Mutations in a minibinder against a Chitinimonas PilZ domain protein

The target was a cyclic di-GMP receptor atypical PilZ domain-containing protein from Chitinimonas, possibly a single domain of it. The site was a largely helical surface of leucines and valines, bordered by charged residues and loops. The binder had 83 residues and met the site with two helices.

Target sequence: MAAALSIDLDLPLAWLHAAPPPGTDGVLLLRVLALLEAAPPHLDDEDGPEALRWQALEARVDLTLQLLGQLLARGEPLPPTRPLVLHGGGASWLAATALPVGDVGTLVLHLSPRIPQPLYLSAHIDSCLAEAGGWRVNCSFQHLDAELQDWLEKTIFRRHRREIFERKHPHDD

Starting binder sequence: SQEEEEEEFEELLEQFEKHVDEFMKMIREKKEEYKKEKKKNGGNDDDEEEKAEFMMEFLEPMEKLIDKAYKQVKEIRERRKRQ

Predicted structure:
């Protein structure tokens, strides 16, 4: 939709016919995601004490999040992974079942396997059209506060830059 | 069995709580170490200030996320007790 910026992702995602759960903090989630994505693995190898300290801290964070994920998974498995087009104002994905046009609810996105908590985005279903393999759902985000909107756009921009970089340097696969 | 799954959950929860406690202790020690270094240097070393800014930018969100995770886990434990 936006001529500005969108990104193609494959993420576990779900639609909730309800508002986001209370007590969630999407800005905090996106800040942590940015920190984890800003330190690419194996850059320049572990040559100095700063790199070793960073690796130790990151390993501790990863272990803590892994344990949290194991605790959470005993209650709720991840939703199915689906292709998604994400931009700052909304999203489009291929759903297995139709969703009611006009529904107001929550898009639930699991942005990284390293972070067990999902992102919750209030949204409105704009269209739901039959397509080969399912239903093409389009939604518009609703009432995101300014800080969350800003961090979402930063996240999309960062991932878009990474996608461009990987196309030009395919040895990262 | 359901009894075995509850015991495994409680063991995992205990491991999580111990690890979080040790991680939060490590964060506090690093914050104290940073405060000592800044106090000693008087802000006259750009490398030390850059390291300090990195540590605070990394530690603060991670500490907050782990604190929220800890509260989330306590809520899960309470919900399981009501069942």
């Amino acid at each position: 939709m936006a001529a500005a910026l969108s990104i193609d992702l494959d993420l576990p995602l779900a639609w909730l016919h309800a508002a986001p759960p209370p007590g969630t903090d999407g800005v905090l989630l996106l800040r942590v995601l940015a920190l984890l994505e800003a330190a690419p693995p194996h850059l320049d190898d572990e040559d100095g004490p700063e790199a070793l300290r960073w690796q130790a801290l990151e390993a501790r964070v990863d272990l803590t999040l892994q344990l949290l994920g194991q605790l959470l998974a005993r209650g709720e498995p991840l939703p199915p992974t689906r292709p998604l087009v994400l931009h700052g104002g909304g999203a489009s994905w291929l759903a297995a079942t139709a969703l009611p046009v006009g529904d107001v609810g929550t898009l639930v996105l699991h942005l990284s396997p390293r972070i067990p908590q999902p992102l919750y985005l209030s949204a409105h279903i704009d269209s739901c059209l039959a397509e080969a393999g399912g239903w093409r759902v389009n939604c518009s985000f609703q009432h995101l506060d300014a800080e969350l909107q800003d961090w979402l756009e930063k996240t999309i921009f960062r991932r878009h830059r990474r996608e461009i970089f990987e196309r030009k340097h395919p040895h990262d696969d | 069995s359901q009894e075995e799954e509850e015991e495994e959950f409680e063991e995992l929860l205990e491991q999580f709580e111990k690890h979080v406690d040790e991680f939060m202790k490590m964060i506090r020690e690093k914050k104290e170490e940073y405060k000592k270094e800044k106090k000693k240097n008087g802000g006259n070393d750009d490398d030390e200030e850059e390291k300090a800014e990195f540590m605070m930018e990394f530690l603060e969100p991670m500490e907050k996320l782990i604190d929220k995770a800890y509260k989330q886990v306590k809520e899960i434990r309470e919900r399981r007790k009501r069942q």

All structures and binding effects were computed and would need confirmation by experiment. Every mutation was in the binder, and each variant was compared with the parent sequence, the best design up to that point.

The first variant combined Glu8Ile, Lys68Arg and Ile76Ala. On the target, Glu8 had formed a salt bridge with Arg74, Lys68 had hydrogen-bonded to the Gly23 backbone and lain against Asp25 and Leu28, and Ile76 had grazed Leu72. Grafting these mutations onto the parent sequence loosened its predicted grip. No reliable binding mode emerged, and their effects could not be separated.

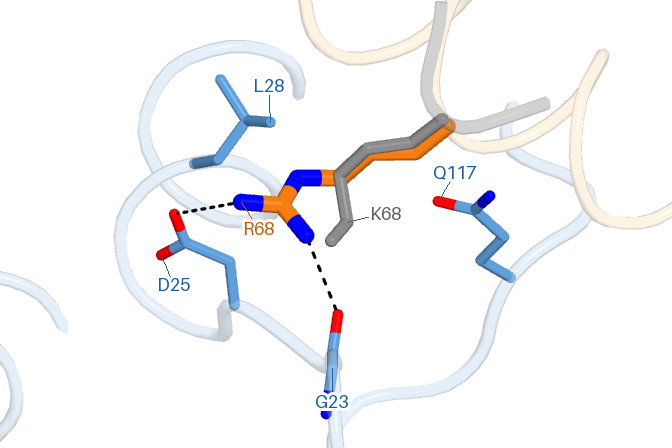
Lys68Arg near target Gly23, Asp25, Leu28 and Gln117, with the old side chain in gray, the new one in orange and target residues in blue. Throughout, dashed lines are the polar contacts of just the one model drawn; the text follows the consensus of the predictions, so the two can differ.

Glu8Gln alone removed the charge that paired with target Arg74. The binder ended up binding about as well as before in the model. Gln8 only brushed the arginine, suggesting that this salt bridge contributed little.

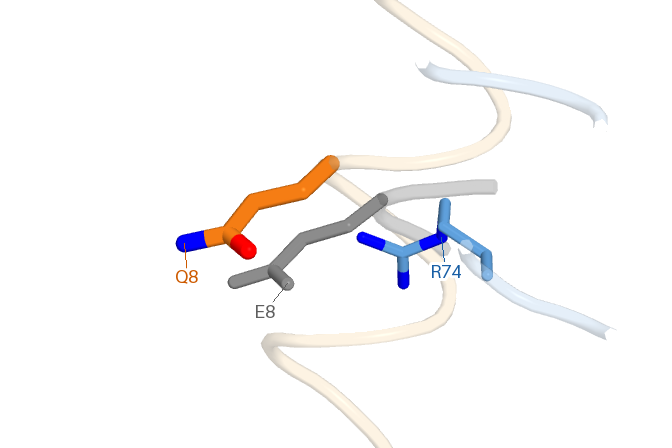
Glu8Gln beside target Arg74.

His19Val, Lys51Asn and Met62Ile were tested together. His19 had rested on target Leu63 and Leu67, Lys51 had paired with target Glu50, and Met62 had contacted target Val32, Leu36 and Val61. Predicted binding held steady. Val19 kept the histidine's partners and added target Thr64, Asn51 made no lasting contact, and Ile62 lost Leu36. Gains and losses may have offset each other.

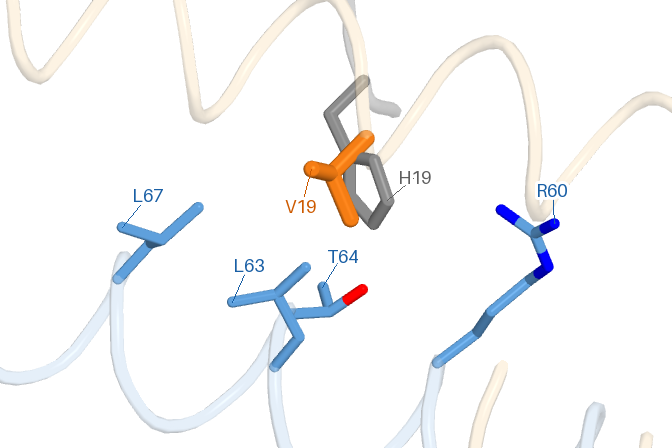
His19Val with target Arg60, Leu63, Thr64 and Leu67.

Another variant joined Glu8Gln with Phe9Ala and His19Asp. Besides the Glu8 salt bridge, this affected the packing of Phe9 against target Leu71 and Arg74, and of His19 against target Leu63 and Leu67. Computed binding went down, and the binder could not be placed reliably. Since Glu8Gln alone had been neutral, the likely causes were the lost aromatic ring, a carboxylate facing leucines, or both.

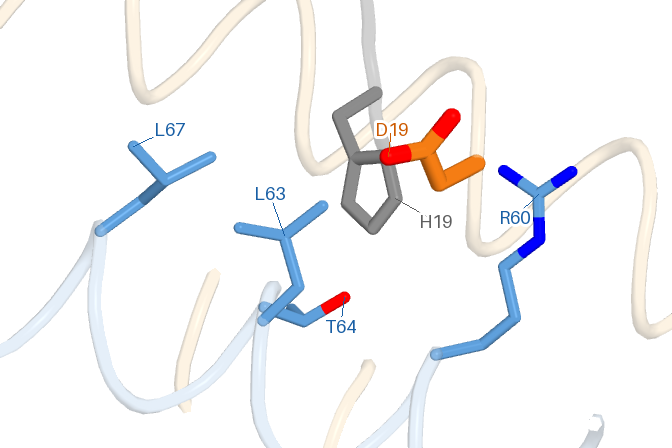
His19Asp, laid onto the earlier design's pose, with target Arg60, Leu63, Thr64 and Leu67.

Gln72Glu altered a second-helix residue that had leaned on target Leu72. This mutation weakened the predicted hold on the target and left no dependable arrangement of the complex. The two side chains are nearly identical in shape, so the cost probably came from putting a negative charge near nonpolar surface.

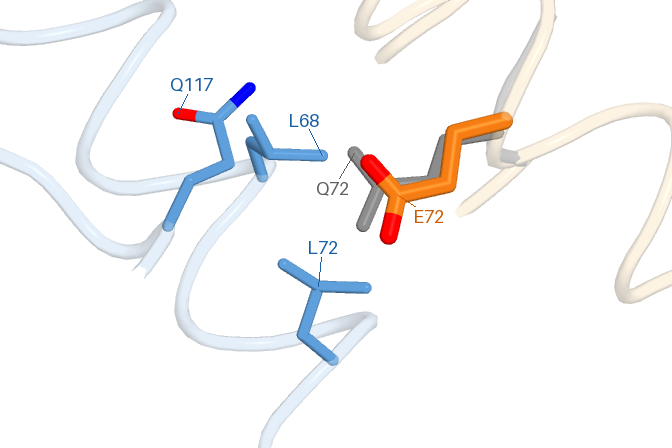
Gln72Glu with target Leu68, Leu72 and Gln117.

Glu8Asp shortened the side chain that bridged to target Arg74 while keeping its charge. The binder was expected to bind about as well as before. Asp8 scarcely reached the arginine, which again suggested that this salt bridge was dispensable.

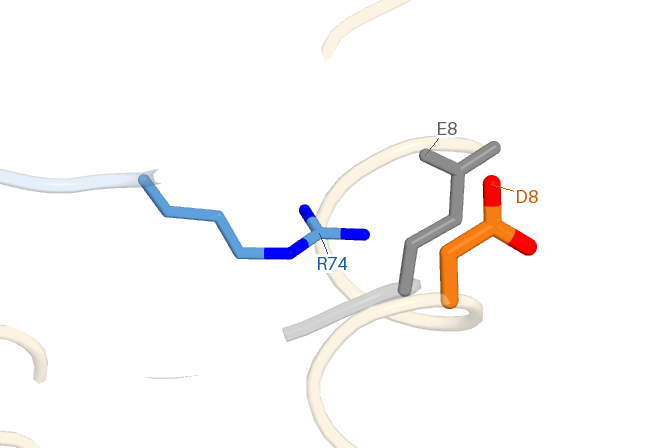
Glu8Asp beside target Arg74.

Phe9Pro replaced the first-helix ring that had lain against target Leu71 and Arg74. Binding dropped in the model, with no well-defined complex. Proline offers less nonpolar surface and lacks the backbone NH needed for helical hydrogen bonding, and either could have been responsible.

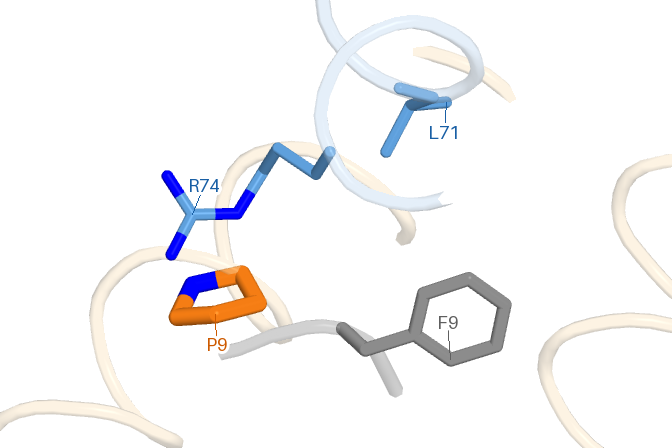
Phe9Pro with target Leu71 and Arg74.

Glu60Tyr put an aromatic residue in place of the salt-bridge partner of target Arg31. Computed binding stayed where it was. Tyr60 found no steady partner on the target, so this position appeared to add little with either side chain.

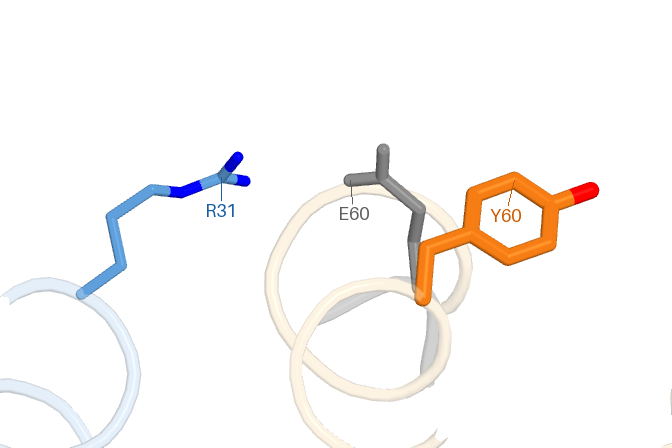
Glu60Tyr beside target Arg31.

Leu65Pro changed a second-helix residue that had nestled against target Leu28 and Val32. Introducing it loosened the predicted grip, and no trustworthy binding mode remained. The proline probably both gave up hydrophobic packing and distorted the helix.

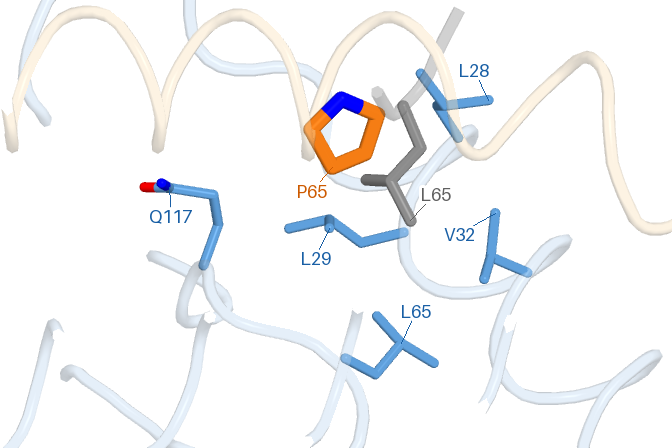
Binder Leu65Pro with target Leu28, Leu29, Val32, Leu65 and Gln117.

Phe23Leu reduced the size of a first-helix residue that had pressed on target Arg60 and Val61. The binder ended up with far better predicted binding, and this variant became the parent sequence. Leu23 kept both partners and also reached target Thr64. Elsewhere, binder Met55 gained target Pro41 and binder Pro61 gained target Arg31, while binder Phe54 lost target Trp54. The smaller, branched side chain may have let the helices settle more snugly on the site.

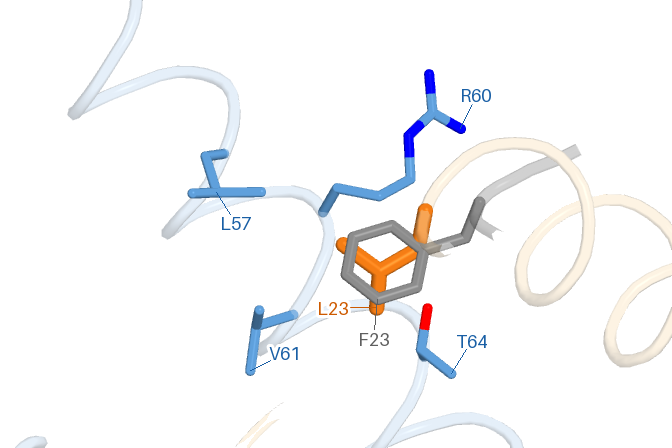
Phe23Leu with target Leu57, Arg60, Val61 and Thr64.

Ala69Val enlarged a residue that had sat against target Leu68. Modelled binding fell sharply, and the binder no longer adopted a reliable position. The space there probably had room for little more than a methyl group, and valine is also less favorable in a helix.

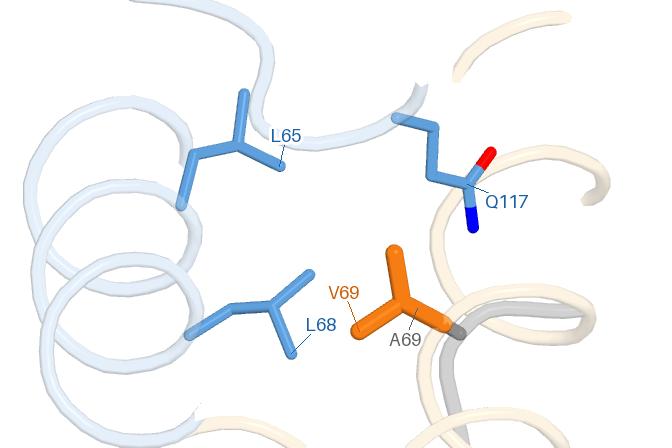
Ala69Val with target Leu65, Leu68 and Gln117.

Leu12Tyr, Lys30Arg and Met55Gly were made together. Leu12 had contacted target Gln70 and Leu71, Lys30 had lain near the similarly charged target Arg53, and Met55 had touched target Pro41 and Trp54. Predicted binding went down steeply, leaving no credible complex. Crowding by tyrosine, or lost packing and helix stability with glycine, were plausible causes, but no mutation was tested alone.

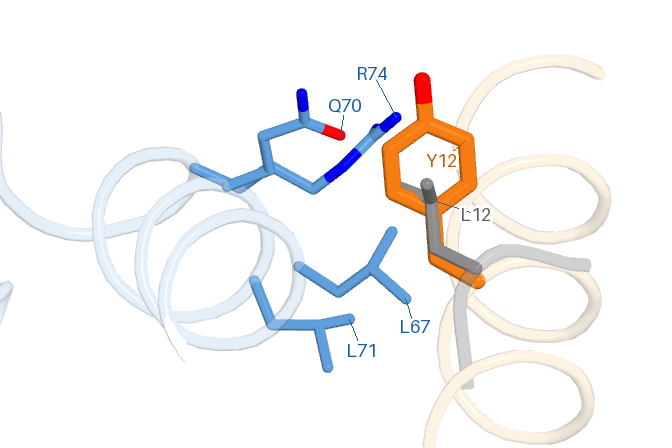
Leu12Tyr with target Leu67, Gln70, Leu71 and Arg74.

Phe16Leu replaced a ring that had covered target Thr64, Leu67, Leu68 and Leu71. Adding it to the parent sequence improved the predicted grip, and it was carried forward. Leu16 lost Thr64 but kept the leucines. Binder Leu13 and Ile66 gained target Leu71 and Leu68, respectively, and binder Gln72 hydrogen-bonded to target Gln117, although other contacts lapsed. The benefit may have come from repacking around the position.

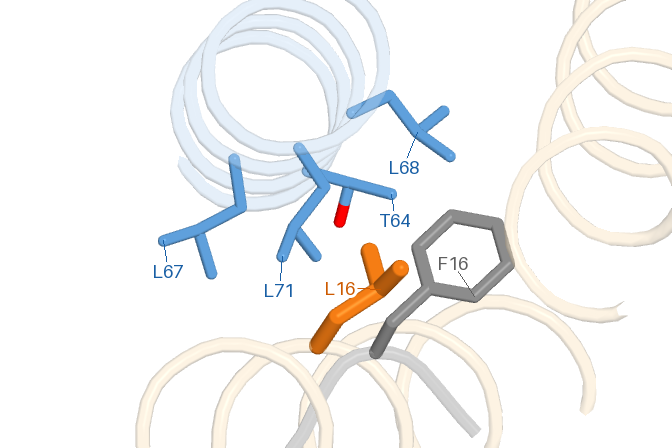
Phe16Leu with target Thr64, Leu67, Leu68 and Leu71.

Lys68Gln neutralized the residue that had hydrogen-bonded to the backbone of target Gly23 and rested on target Leu28. The binder came out binding about equally well in the model. Gln68 only skimmed target Asp25, Leu28 and Gln117, so the lysine's hydrogen bond did not appear essential.

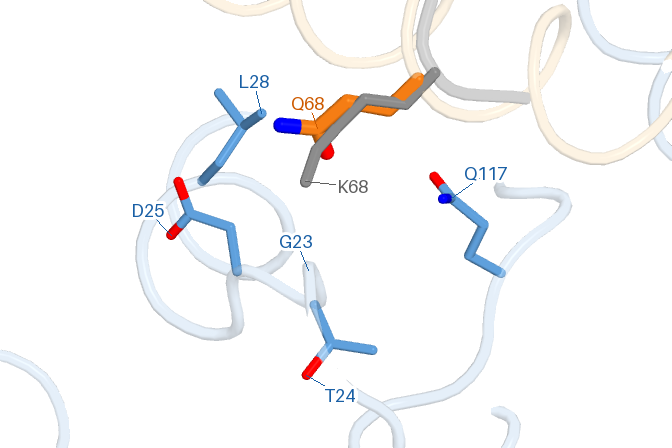
Lys68Gln with target Gly23, Thr24, Asp25, Leu28 and Gln117.

The reversion Leu16Phe was combined with Val20Ala and Pro61Ala. Leu16 had contacted target Leu67, Leu68 and Leu71, Val20 had grazed target Thr64, and Pro61 had touched target Arg31. Predicted binding rose, and this variant became the parent sequence. Phe16 regained Thr64, Ala20 still grazed it, and Ala61 lay lightly against target Leu28, Arg31, Val32 and Leu35. Removing the proline may have regularized the second helix, and the smaller Ala20 may have made room for the ring. Neither was tested alone, but the earlier advantage of Leu16 suggested that the reversion by itself did not explain the gain.

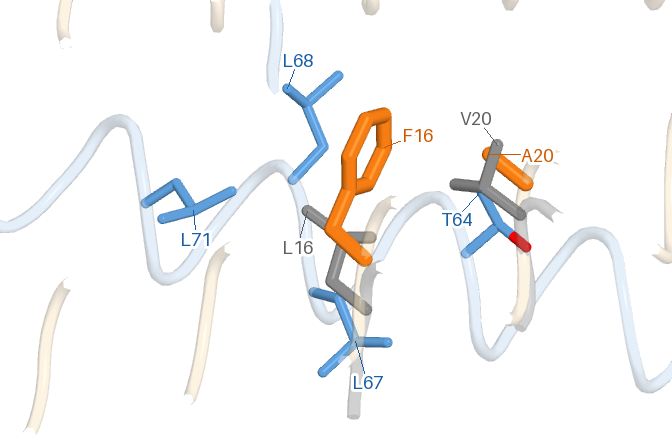
Leu16Phe and Val20Ala with target Thr64, Leu67, Leu68 and Leu71.

Lys51Arg exchanged one basic residue for another at a position that had been touching target Pro41. Computed binding was essentially unchanged. Arg51 kept Pro41, added target Leu43 and formed a salt bridge with target Glu50. These contacts did not account for the flat result, although solvent exposure may have limited their value.

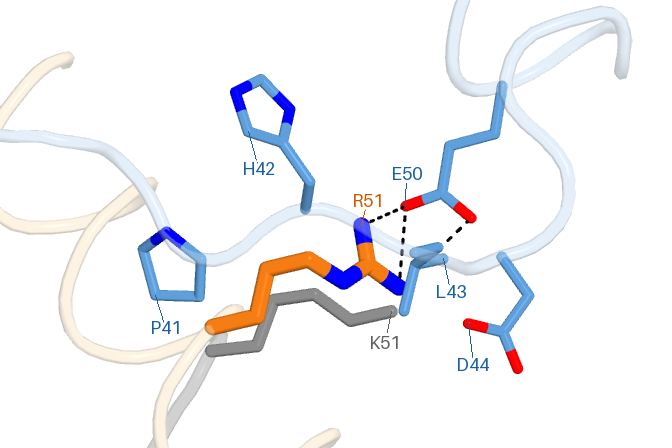
Lys51Arg with target Pro41, His42, Leu43, Asp44 and Glu50.

Leu59Lys placed a charge on a residue that had packed against target Trp54 and Leu57. The mutation greatly loosened the predicted grip. Lys59 made no stable target contact, and the distant salt bridges from binder Glu5 and Glu8 to target Arg74 also disappeared. Lysine probably suited this hydrophobic patch poorly and may have shifted the whole binder.

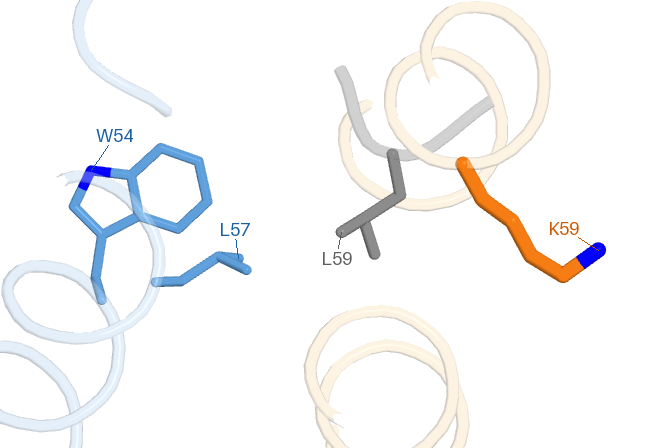
Leu59Lys with target Trp54 and Leu57.

The best design overall carried Val20Ala, Phe23Leu and Pro61Ala, with Phe16 restored. It had a confidently modelled interface and was predicted to bind far better than the starting design.

Final binder sequence: SQEEEEEEFEELLEQFEKHADELMKMIREKKEEYKKEKKKNGGNDDDEEEKAEFMMEFLEAMEKLIDKAYKQVKEIRERRKRQ

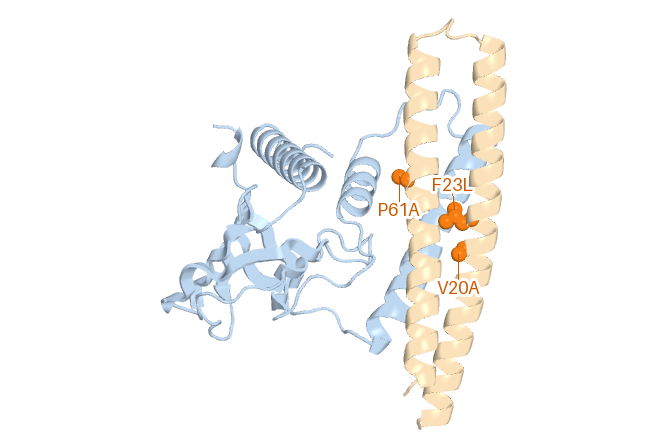
The final complex, with the target in pale blue, the binder in pale orange and side chains that differ from the start as orange spheres.

Taken together, the predictions favored well-fitted nonpolar side chains along the target's helices. On the binder's first helix, these were Phe9 and Leu12 at target Leu71, phenylalanine or leucine at position 16 over target Leu67, Leu68 and Leu71, depending on the surrounding sequence, and leucine rather than phenylalanine at position 23 against target Arg60, Val61 and Thr64. On the second helix, they favored Leu59 at target Trp54 and Leu57, Leu65 at target Val32, a small Ala69 at target Leu68, and a neutral Gln72 near target Gln117. Ala20 and Ala61 were supported only as part of a combination.

Charged contacts from binder positions 8, 51, 60 and 68 appeared more negotiable, since changing them singly to the residues tried left predicted binding about the same. The predictions argued against proline at binder positions 9 and 65, added bulk at position 69, a positive charge at position 59 and a negative charge at position 72.